# A nanobody against a BrnT family toxin

The starting design was a 112-residue nanobody, modelled with its three CDR loops and part of its framework against the strands and adjoining loops of a bacterial BrnT family toxin.

Target sequence: MSGARFEWDASKDAENQRKHGVKFALAQYAFADPRRVIAEDLTHSQDEPRHYCFGEVDGGILTVRFTWRDGVIRIFGAGYWRKGKAIYERENQIQQ

Starting nanobody: EVQLVESGGGLVQAGGSLRLSCVASGITLSSDLLAWYRQPPGNERDWVATIDRGRTDYADSVKGRFTVSRDNAKNTLYLQMNSLEPEDTATYYCWDLVRGIWGQGTLVTVSS

This is the structural model for those sequences.
């Protein structure tokens, strides 16, 4: 990986595959999209900042939920969700 | 073109101090998700420090000696390095995770 390191909880990865059909090993490639969009997840306290990465993976816009600690991107959720796609397209000024 | 430019590296004796600067060219540095990394000669790039929504975190090897900070008025990320050791010898890079870009690096050499 281009200098970035990724990690995740194996049980959360398995749950995400069951619920949303996305492996976290695939989700890391959203960070390789030069047009990716990073946003804050404002639903949590300040003790552990949470973020979204919206990036193109396999022809769709993947929403990836992550934290960043100890120099590592920790993925804890991912899916191809309509809201994330809309945010990505708006921020990149894509018209459909 | 958008670039991050590091400066402030050089040769310093063990026990000395340096302050590195990282300035964005063509853009404003992101307000969070900024970091310093270093690459010792012949080794992989290692994480040094992160600034993320007001939180600062440091690798164990630099805690208490290095301080990351940001000056928004100058669009600059800093790394203050004190009590330098020969093991701190490396090329130092800044990274903006939001924009997905690395700087070209500044060499720090610490002599014993």
């Amino acid at each position: 990986m281009s200098g970035a390191r990724f990690e995740w909880d194996a049980s959360k990865d398995a749950e995400n595959q069951r619920k949303h059909g996305v492996k976290f090993a695939l989700a890391q490639y959203a960070f390789a999209d030069p047009r990716r969009v990073i946003a804050e997840d404002l639903t949590h306290s300040q003790d552990e900042p949470r973020h979204y990465c919206f990036g193109e993976v396999d022809g769709g816009i993947l929403t990836v939920r992550f934290t960043w600690r100890d120099g590592v991107i920790r993925i804890f959720g991912a899916g191809y969700w309509r809201k994330g796609k809309a945010i990505y397209e708006r921020e990149n000024q894509i018209q459909q | 073109e958008v670039q991050l430019v590091e400066s402030g590296g050089g040769l310093v004796q063990a026990g000395g101090s340096l302050r590195l600067s990282c300035v964005a060219s063509g853009i404003t540095l992101s307000s969070d998700l900024l970091a310093w990394y270093r690459q010792p000669p012949g080794n992989e790039r290692d994480w040094v420090a992160t600034i993320d929504r007001g939180r600062t975190d440091y690798a164990d090897s630099v805690k208490g000696r290095f301080t990351v900070s940001r000056d928004n008025a100058k669009n600059t990320l800093y790394l203050q390095m004190n009590s330098l050791e020969p093991e701190d010898t490396a090329t130092y890079y800044c990274w903006d995770l939001v924009r997905g870009i690395w700087g070209q690096g500044t060499l720090v050499t610490v002599s014993s």

Numbering runs sequentially along each chain, without an antibody scheme. The binder's Leu33, Ala35, Thr50, Trp95 and Leu97 gathered around target Trp68, while its Arg53 formed a salt bridge with target Glu40. All structures and changes in binding were computed predictions, and none was confirmed by experiment.

## Arg55Met

Binder Arg55, in CDR2, rested against target Pro49. With methionine there, predicted affinity fell sharply, and no reliable pose emerged. The lost positive charge may have suited the target's nearby Asp47 and Glu48.

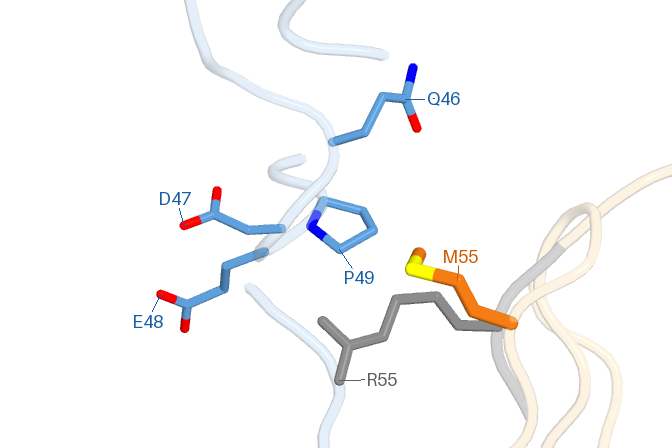
Arg55Met overlaid on the earlier pose, with the old side chain gray, the new one orange and target residues Gln46 to Pro49 blue. These views use one predicted model apiece and draw its polar contacts as dashes; the discussion ignores those that don't recur across predictions.

## Val98Asn

In CDR3, binder Val98 lay against target Ile38. Asparagine was predicted to bind better, and this became the working design. Asn98 still touched Ile38, while the like-charge pairing with target Glu40 shifted from binder Asp32 to Asp52. These contacts did not clearly explain the gain.

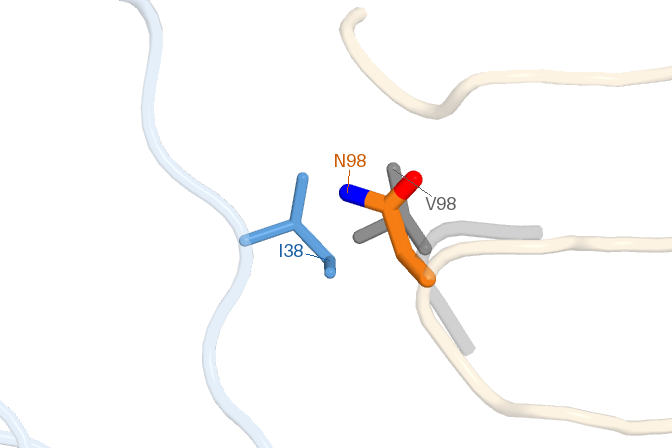
Val98Asn beside target Ile38.

## Asp52Gln, Asp57Arg and Trp95Phe

Three binder residues changed together. Asp52 had hydrogen-bonded to target His51 and Asp57 to the backbone of target Asp70, while Trp95 lay against target Ala4 and Trp68. Predicted affinity was far lower, and the nanobody could not be placed with confidence. No single substitution could take the blame.

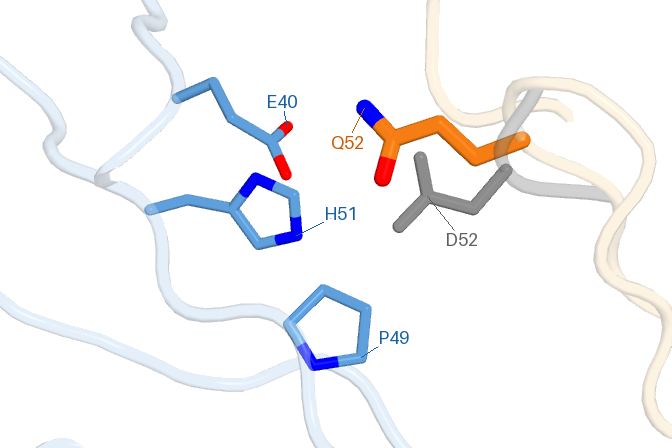
Asp52Gln overlaid on the earlier pose, with target Glu40, Pro49 and His51.

## Ser30Gly, Arg99His and Gly100Asn

Binder Ser30, in CDR1, had no lasting target contact, and Arg99 and Gly100, in CDR3, only grazed target Arg36. Replacing all three had a negative predicted effect. Asn100 settled against Arg36, but Gly30 and His99 made no steady contact, and binder Leu97 lost target Ile38. That lost hydrophobic contact may have contributed.

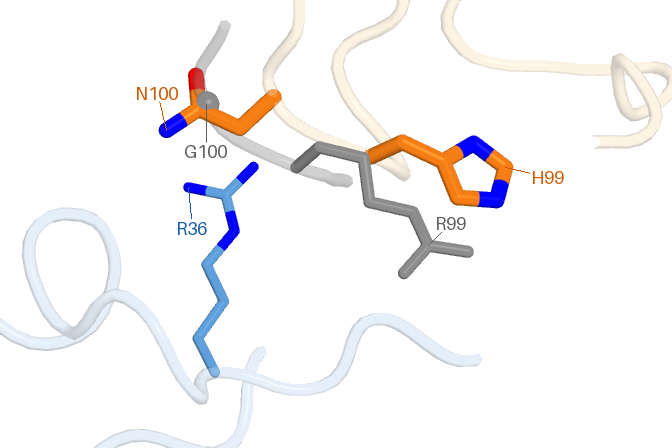
Gly100Asn and Arg99His beside target Arg36.

## Thr50Ser

Binder Thr50, in CDR2, sat against target Trp68. The serine design was predicted to bind more weakly. Ser50 still reached Trp68, but binder Leu33 lost target Phe66 and binder Leu97 lost target Ile38, suggesting that removing a methyl group loosened the surrounding packing.

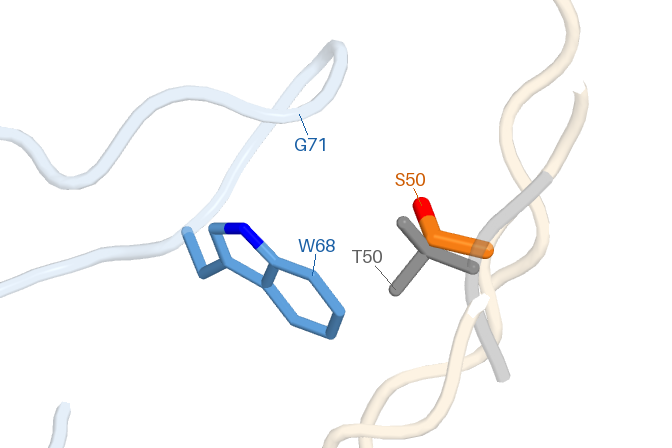
Thr50Ser with target Trp68 and Gly71.

## Asn98Thr

Binder Asn98, touching target Ile38, next became threonine. Predicted affinity fell, although the contact remained. Threonine branches close to the backbone, as the original valine did, so shape may have mattered more than polarity alone.

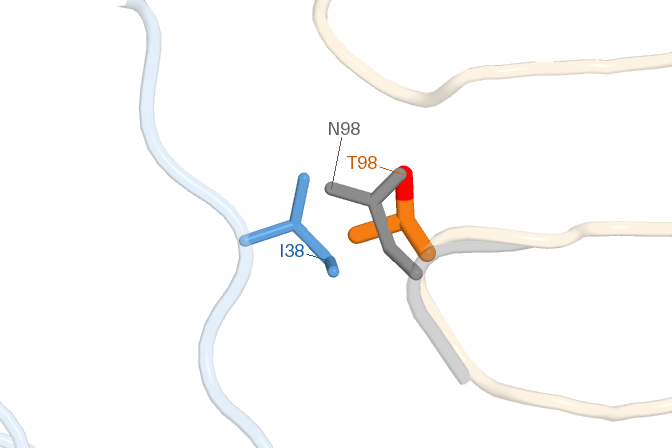
Asn98Thr beside target Ile38.

## Arg53Asn

Binder Arg53, in CDR2, lay against target Glu40 and formed a salt bridge with it. Asparagine was predicted to bind far worse and gave no dependable pose. A short, neutral amide probably could replace neither arginine's reach nor its charge.

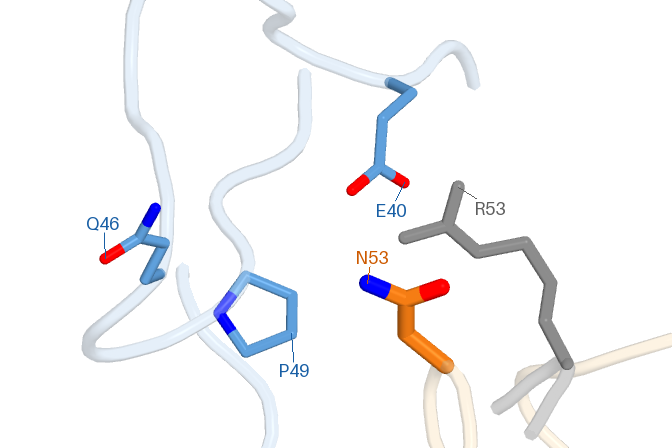
Arg53Asn with target Glu40, Gln46 and Pro49.

## Thr50Asn, Arg55Tyr and Gly100Asn

Before these substitutions, binder Thr50 touched target Trp68, Arg55 met target Pro49 near the like charge of target Arg69, and Gly100 brushed target Arg36. Predicted affinity rose, and all three entered the working design.

Asn50 kept the Trp68 contact, Tyr55 lay across target Glu48 and Pro49, and Asn100 rested on Arg36. Binder Trp95 also gained target Ser2 and Gly3. Broader packing and less repulsion were plausible reasons, but no substitution was isolated.

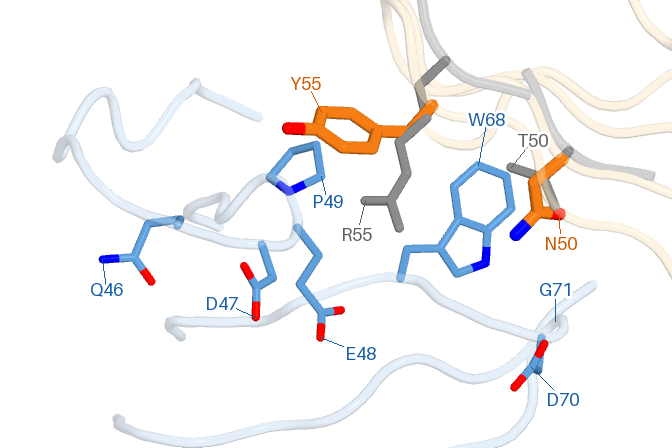
Arg55Tyr and Thr50Asn with target residues including Glu48, Pro49 and Trp68.

## Leu33Phe

Binder Leu33, in CDR1, nestled among target His51, Phe66 and Trp68. With phenylalanine, predicted affinity dropped steeply and the pose became uncertain. The rigid ring was probably too bulky for a space that accommodated leucine.

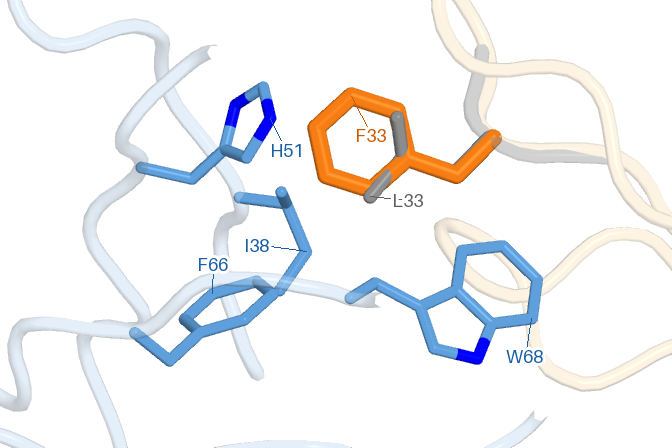
Leu33Phe among target Ile38, His51, Phe66 and Trp68.

## Asp57Phe

Binder Asp57, in CDR2, touched target Arg69 and Asp70, hydrogen-bonding to the latter's backbone despite their shared charge. The predicted effect of phenylalanine was strongly negative, with no convincing placement. The ring could not supply that hydrogen bond, which may have outweighed any relief from repulsion.

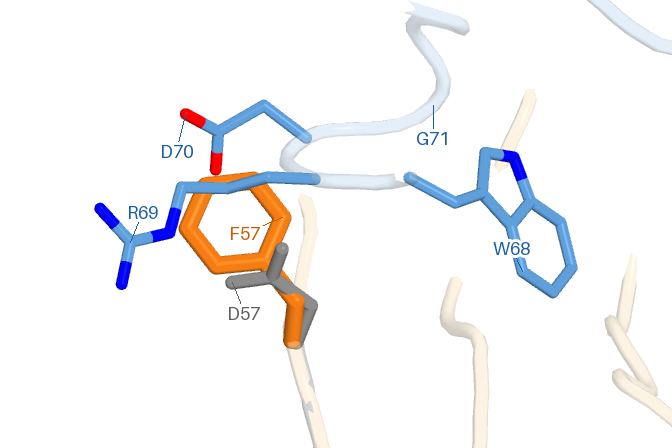
Asp57Phe overlaid on the earlier pose, with target Trp68 to Gly71.

## Tyr55Ile

Binder Tyr55 spanned target Glu48 and Pro49. Predicted affinity was lower with isoleucine, which reached only Pro49. Taken with the earlier methionine result, this suggested that hydrophobicity alone did not suit this acidic stretch.

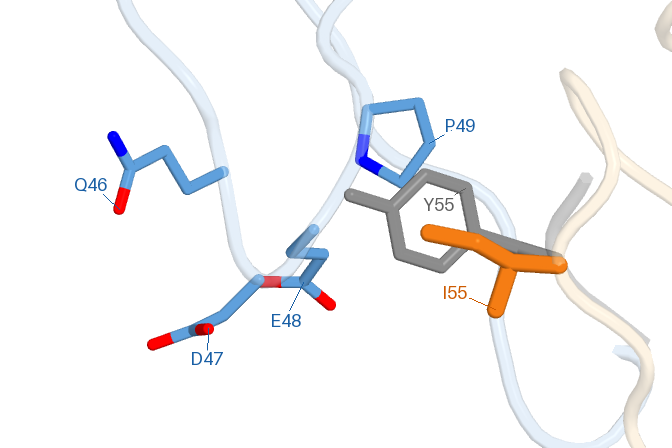
Tyr55Ile beside target Gln46 to Pro49.

## Asn100Gln

Binder Asn100, resting on target Arg36, was lengthened by one methylene. The design was predicted to bind much more weakly. Gln100 kept Arg36 and added a hydrogen bond to the backbone of target Phe31. However, binder Leu97 lost its backbone hydrogen bond to Arg36, and binder Trp95 lost target Ser2. The new bond may have come at the price of displacing CDR3.

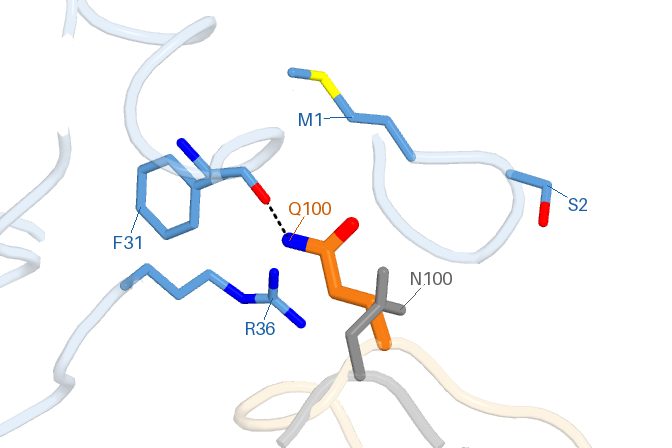
Asn100Gln with target Met1, Ser2, Phe31 and Arg36.

## Asp52Ala

Binder Asp52, in CDR2, touched target Pro49 and hydrogen-bonded to target His51. Trimming it to alanine left predicted affinity far lower. Ala52 only skimmed His51, and a new backbone hydrogen bond from binder Asn98 to target Arg36 apparently could not compensate.

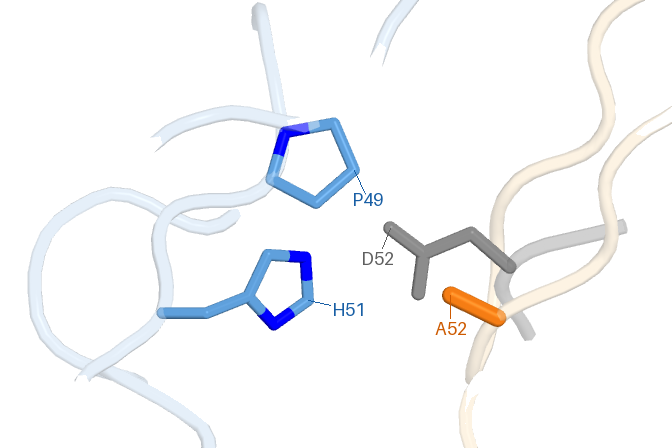
Asp52Ala with target Pro49 and His51.

## Asp32Asn

Binder Asp32, in CDR1, had no persistent target contact at this stage. Its neutral counterpart, asparagine, was predicted to bind more tightly and joined the working design. Asn32 had no steady contact either. Asp32 had earlier approached target Glu40, so reduced repulsion was a possible explanation.

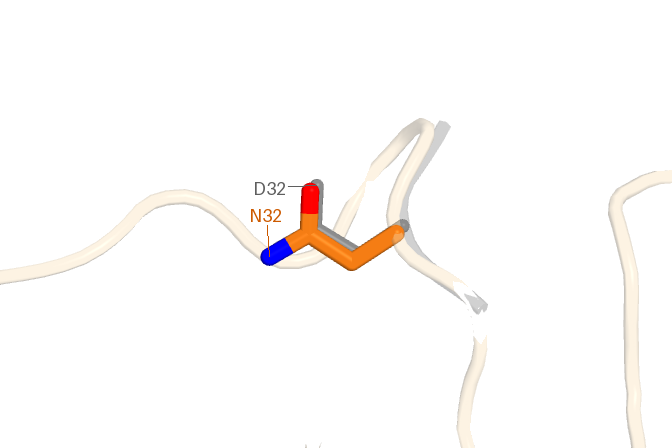
Asp32Asn, with no target residue near enough to be drawn.

## Leu33His

Binder Leu33, still against target His51, Phe66 and Trp68, now became histidine. Predicted affinity fell a long way. His33 kept His51 and Trp68 and hydrogen-bonded to target Glu40, but lost Phe66. As with phenylalanine, a flat ring seemed a poor match for this site, even with an added hydrogen bond.

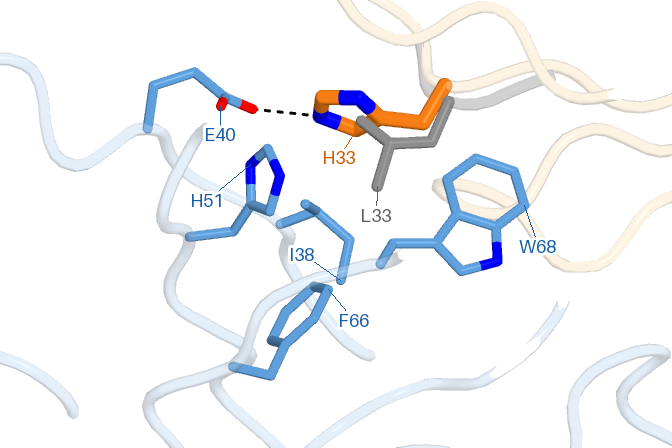
Leu33His among target Ile38, Glu40, His51, Phe66 and Trp68.

## Leu97Asn

In CDR3, binder Leu97 contacted target Ile38, Trp68 and Ile73 and made a backbone hydrogen bond to target Arg36. The asparagine design was predicted to bind much worse and lacked a trustworthy pose. Burying a polar amide against this hydrophobic patch was probably costly.

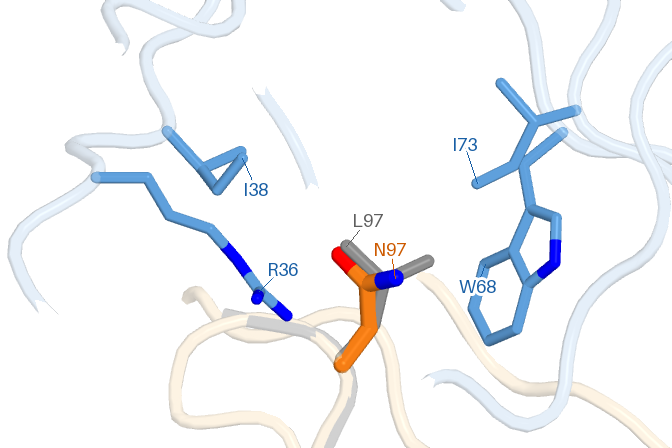
Leu97Asn overlaid on the earlier pose, with target Arg36, Ile38, Trp68 and Ile73.

## Asp52Asn, Arg53Ile and Leu97Arg

These binder positions had supplied, respectively, the hydrogen bond to target His51, the salt bridge to target Glu40 and the cover for that hydrophobic patch. The combined predicted effect was strongly negative, leaving the pose unresolved. Each position had been sensitive alone, so any of the substitutions might have contributed.

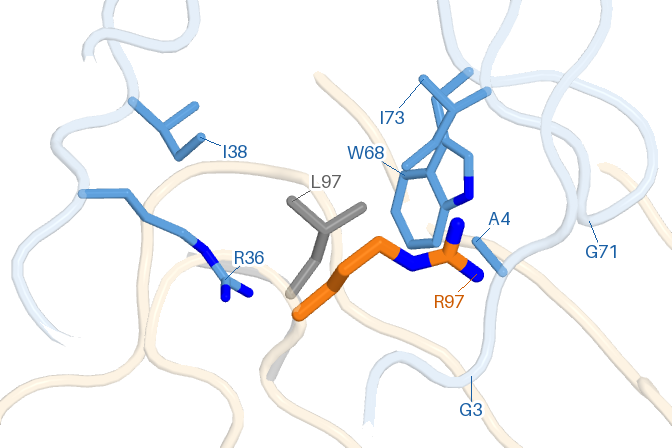
Leu97Arg overlaid on the earlier pose, with target residues including Arg36, Ile38, Trp68 and Ile73.

## Asn98Val

Binder Asn98, against target Ile38, was returned to valine. Predicted affinity was lower, even though Val98 kept Ile38, binder Asn32 gained a hydrogen bond to target Glu40, and binder Arg53 reached target Pro49. The preference for asparagine thus held in a changed background, perhaps through loop shape.

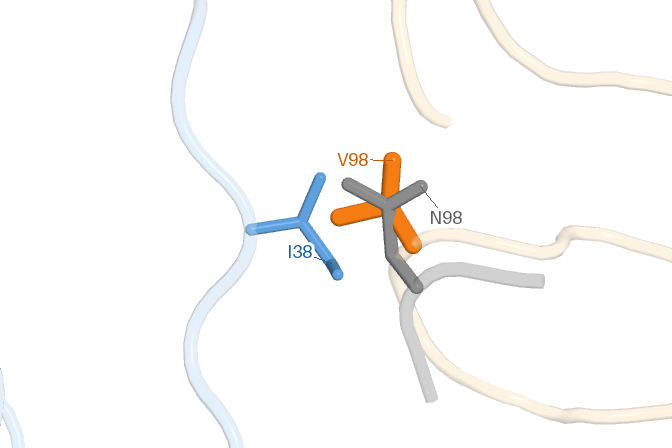
Asn98Val beside target Ile38.

## Asn50Met

Binder Asn50 lay against target Trp68. Methionine there was predicted to bind worse, while still touching Trp68. The contacts offered no explanation, but serine had also fared poorly, hinting that an intermediate size fitted best.

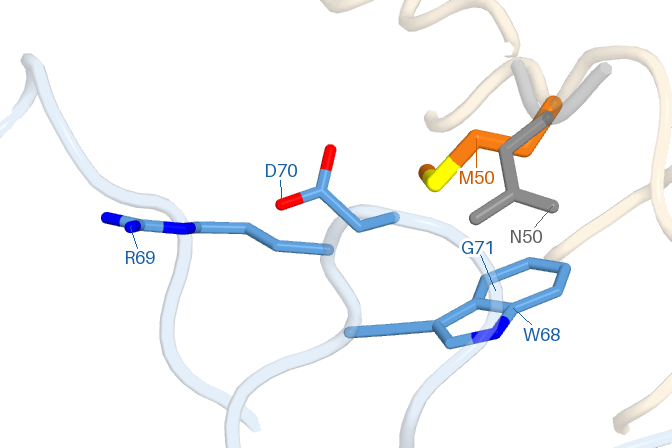
Asn50Met with target Trp68 to Gly71.

## The final design and what the target asked of it

The best design carried Asp32Asn, Thr50Asn, Arg55Tyr, Val98Asn and Gly100Asn. Its predicted affinity was far higher than that of the starting design, and its interface was modelled with confidence.

Final nanobody: EVQLVESGGGLVQAGGSLRLSCVASGITLSSNLLAWYRQPPGNERDWVANIDRGYTDYADSVKGRFTVSRDNAKNTLYLQMNSLEPEDTATYYCWDLNRNIWGQGTLVTVSS

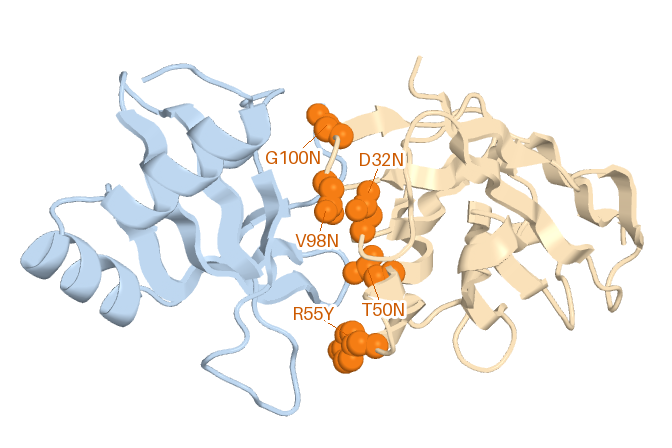
The whole final complex, with the target pale blue, the binder pale orange and side chains that differ from the start as orange spheres.

The predictions favored a hydrophobic center around target Trp68, with leucine at binder positions 33 and 97. Binder Ala35 and Trp95 also lined this center, although neither was changed alone. Around it, they favored specific polar partners from CDR2: Asp52 for target His51, Arg53 for target Glu40, and Asp57 for the backbone of target Asp70.

The predicted gains came with those residues intact. On the binder, tyrosine was preferred to isoleucine at position 55, beside target Pro49, and asparagine was favored at 32, 50, 98 and 100, although the substitutions at 50, 55 and 100 improved on the starting residues only as a group.

The predictions argued against rings at binder position 33, polar side chains at 97, valine or threonine at 98, and a longer amide at 100. They also disfavored giving up the polar contacts of CDR2. Added hydrogen bonds did not rescue designs that had lost established contacts to the target.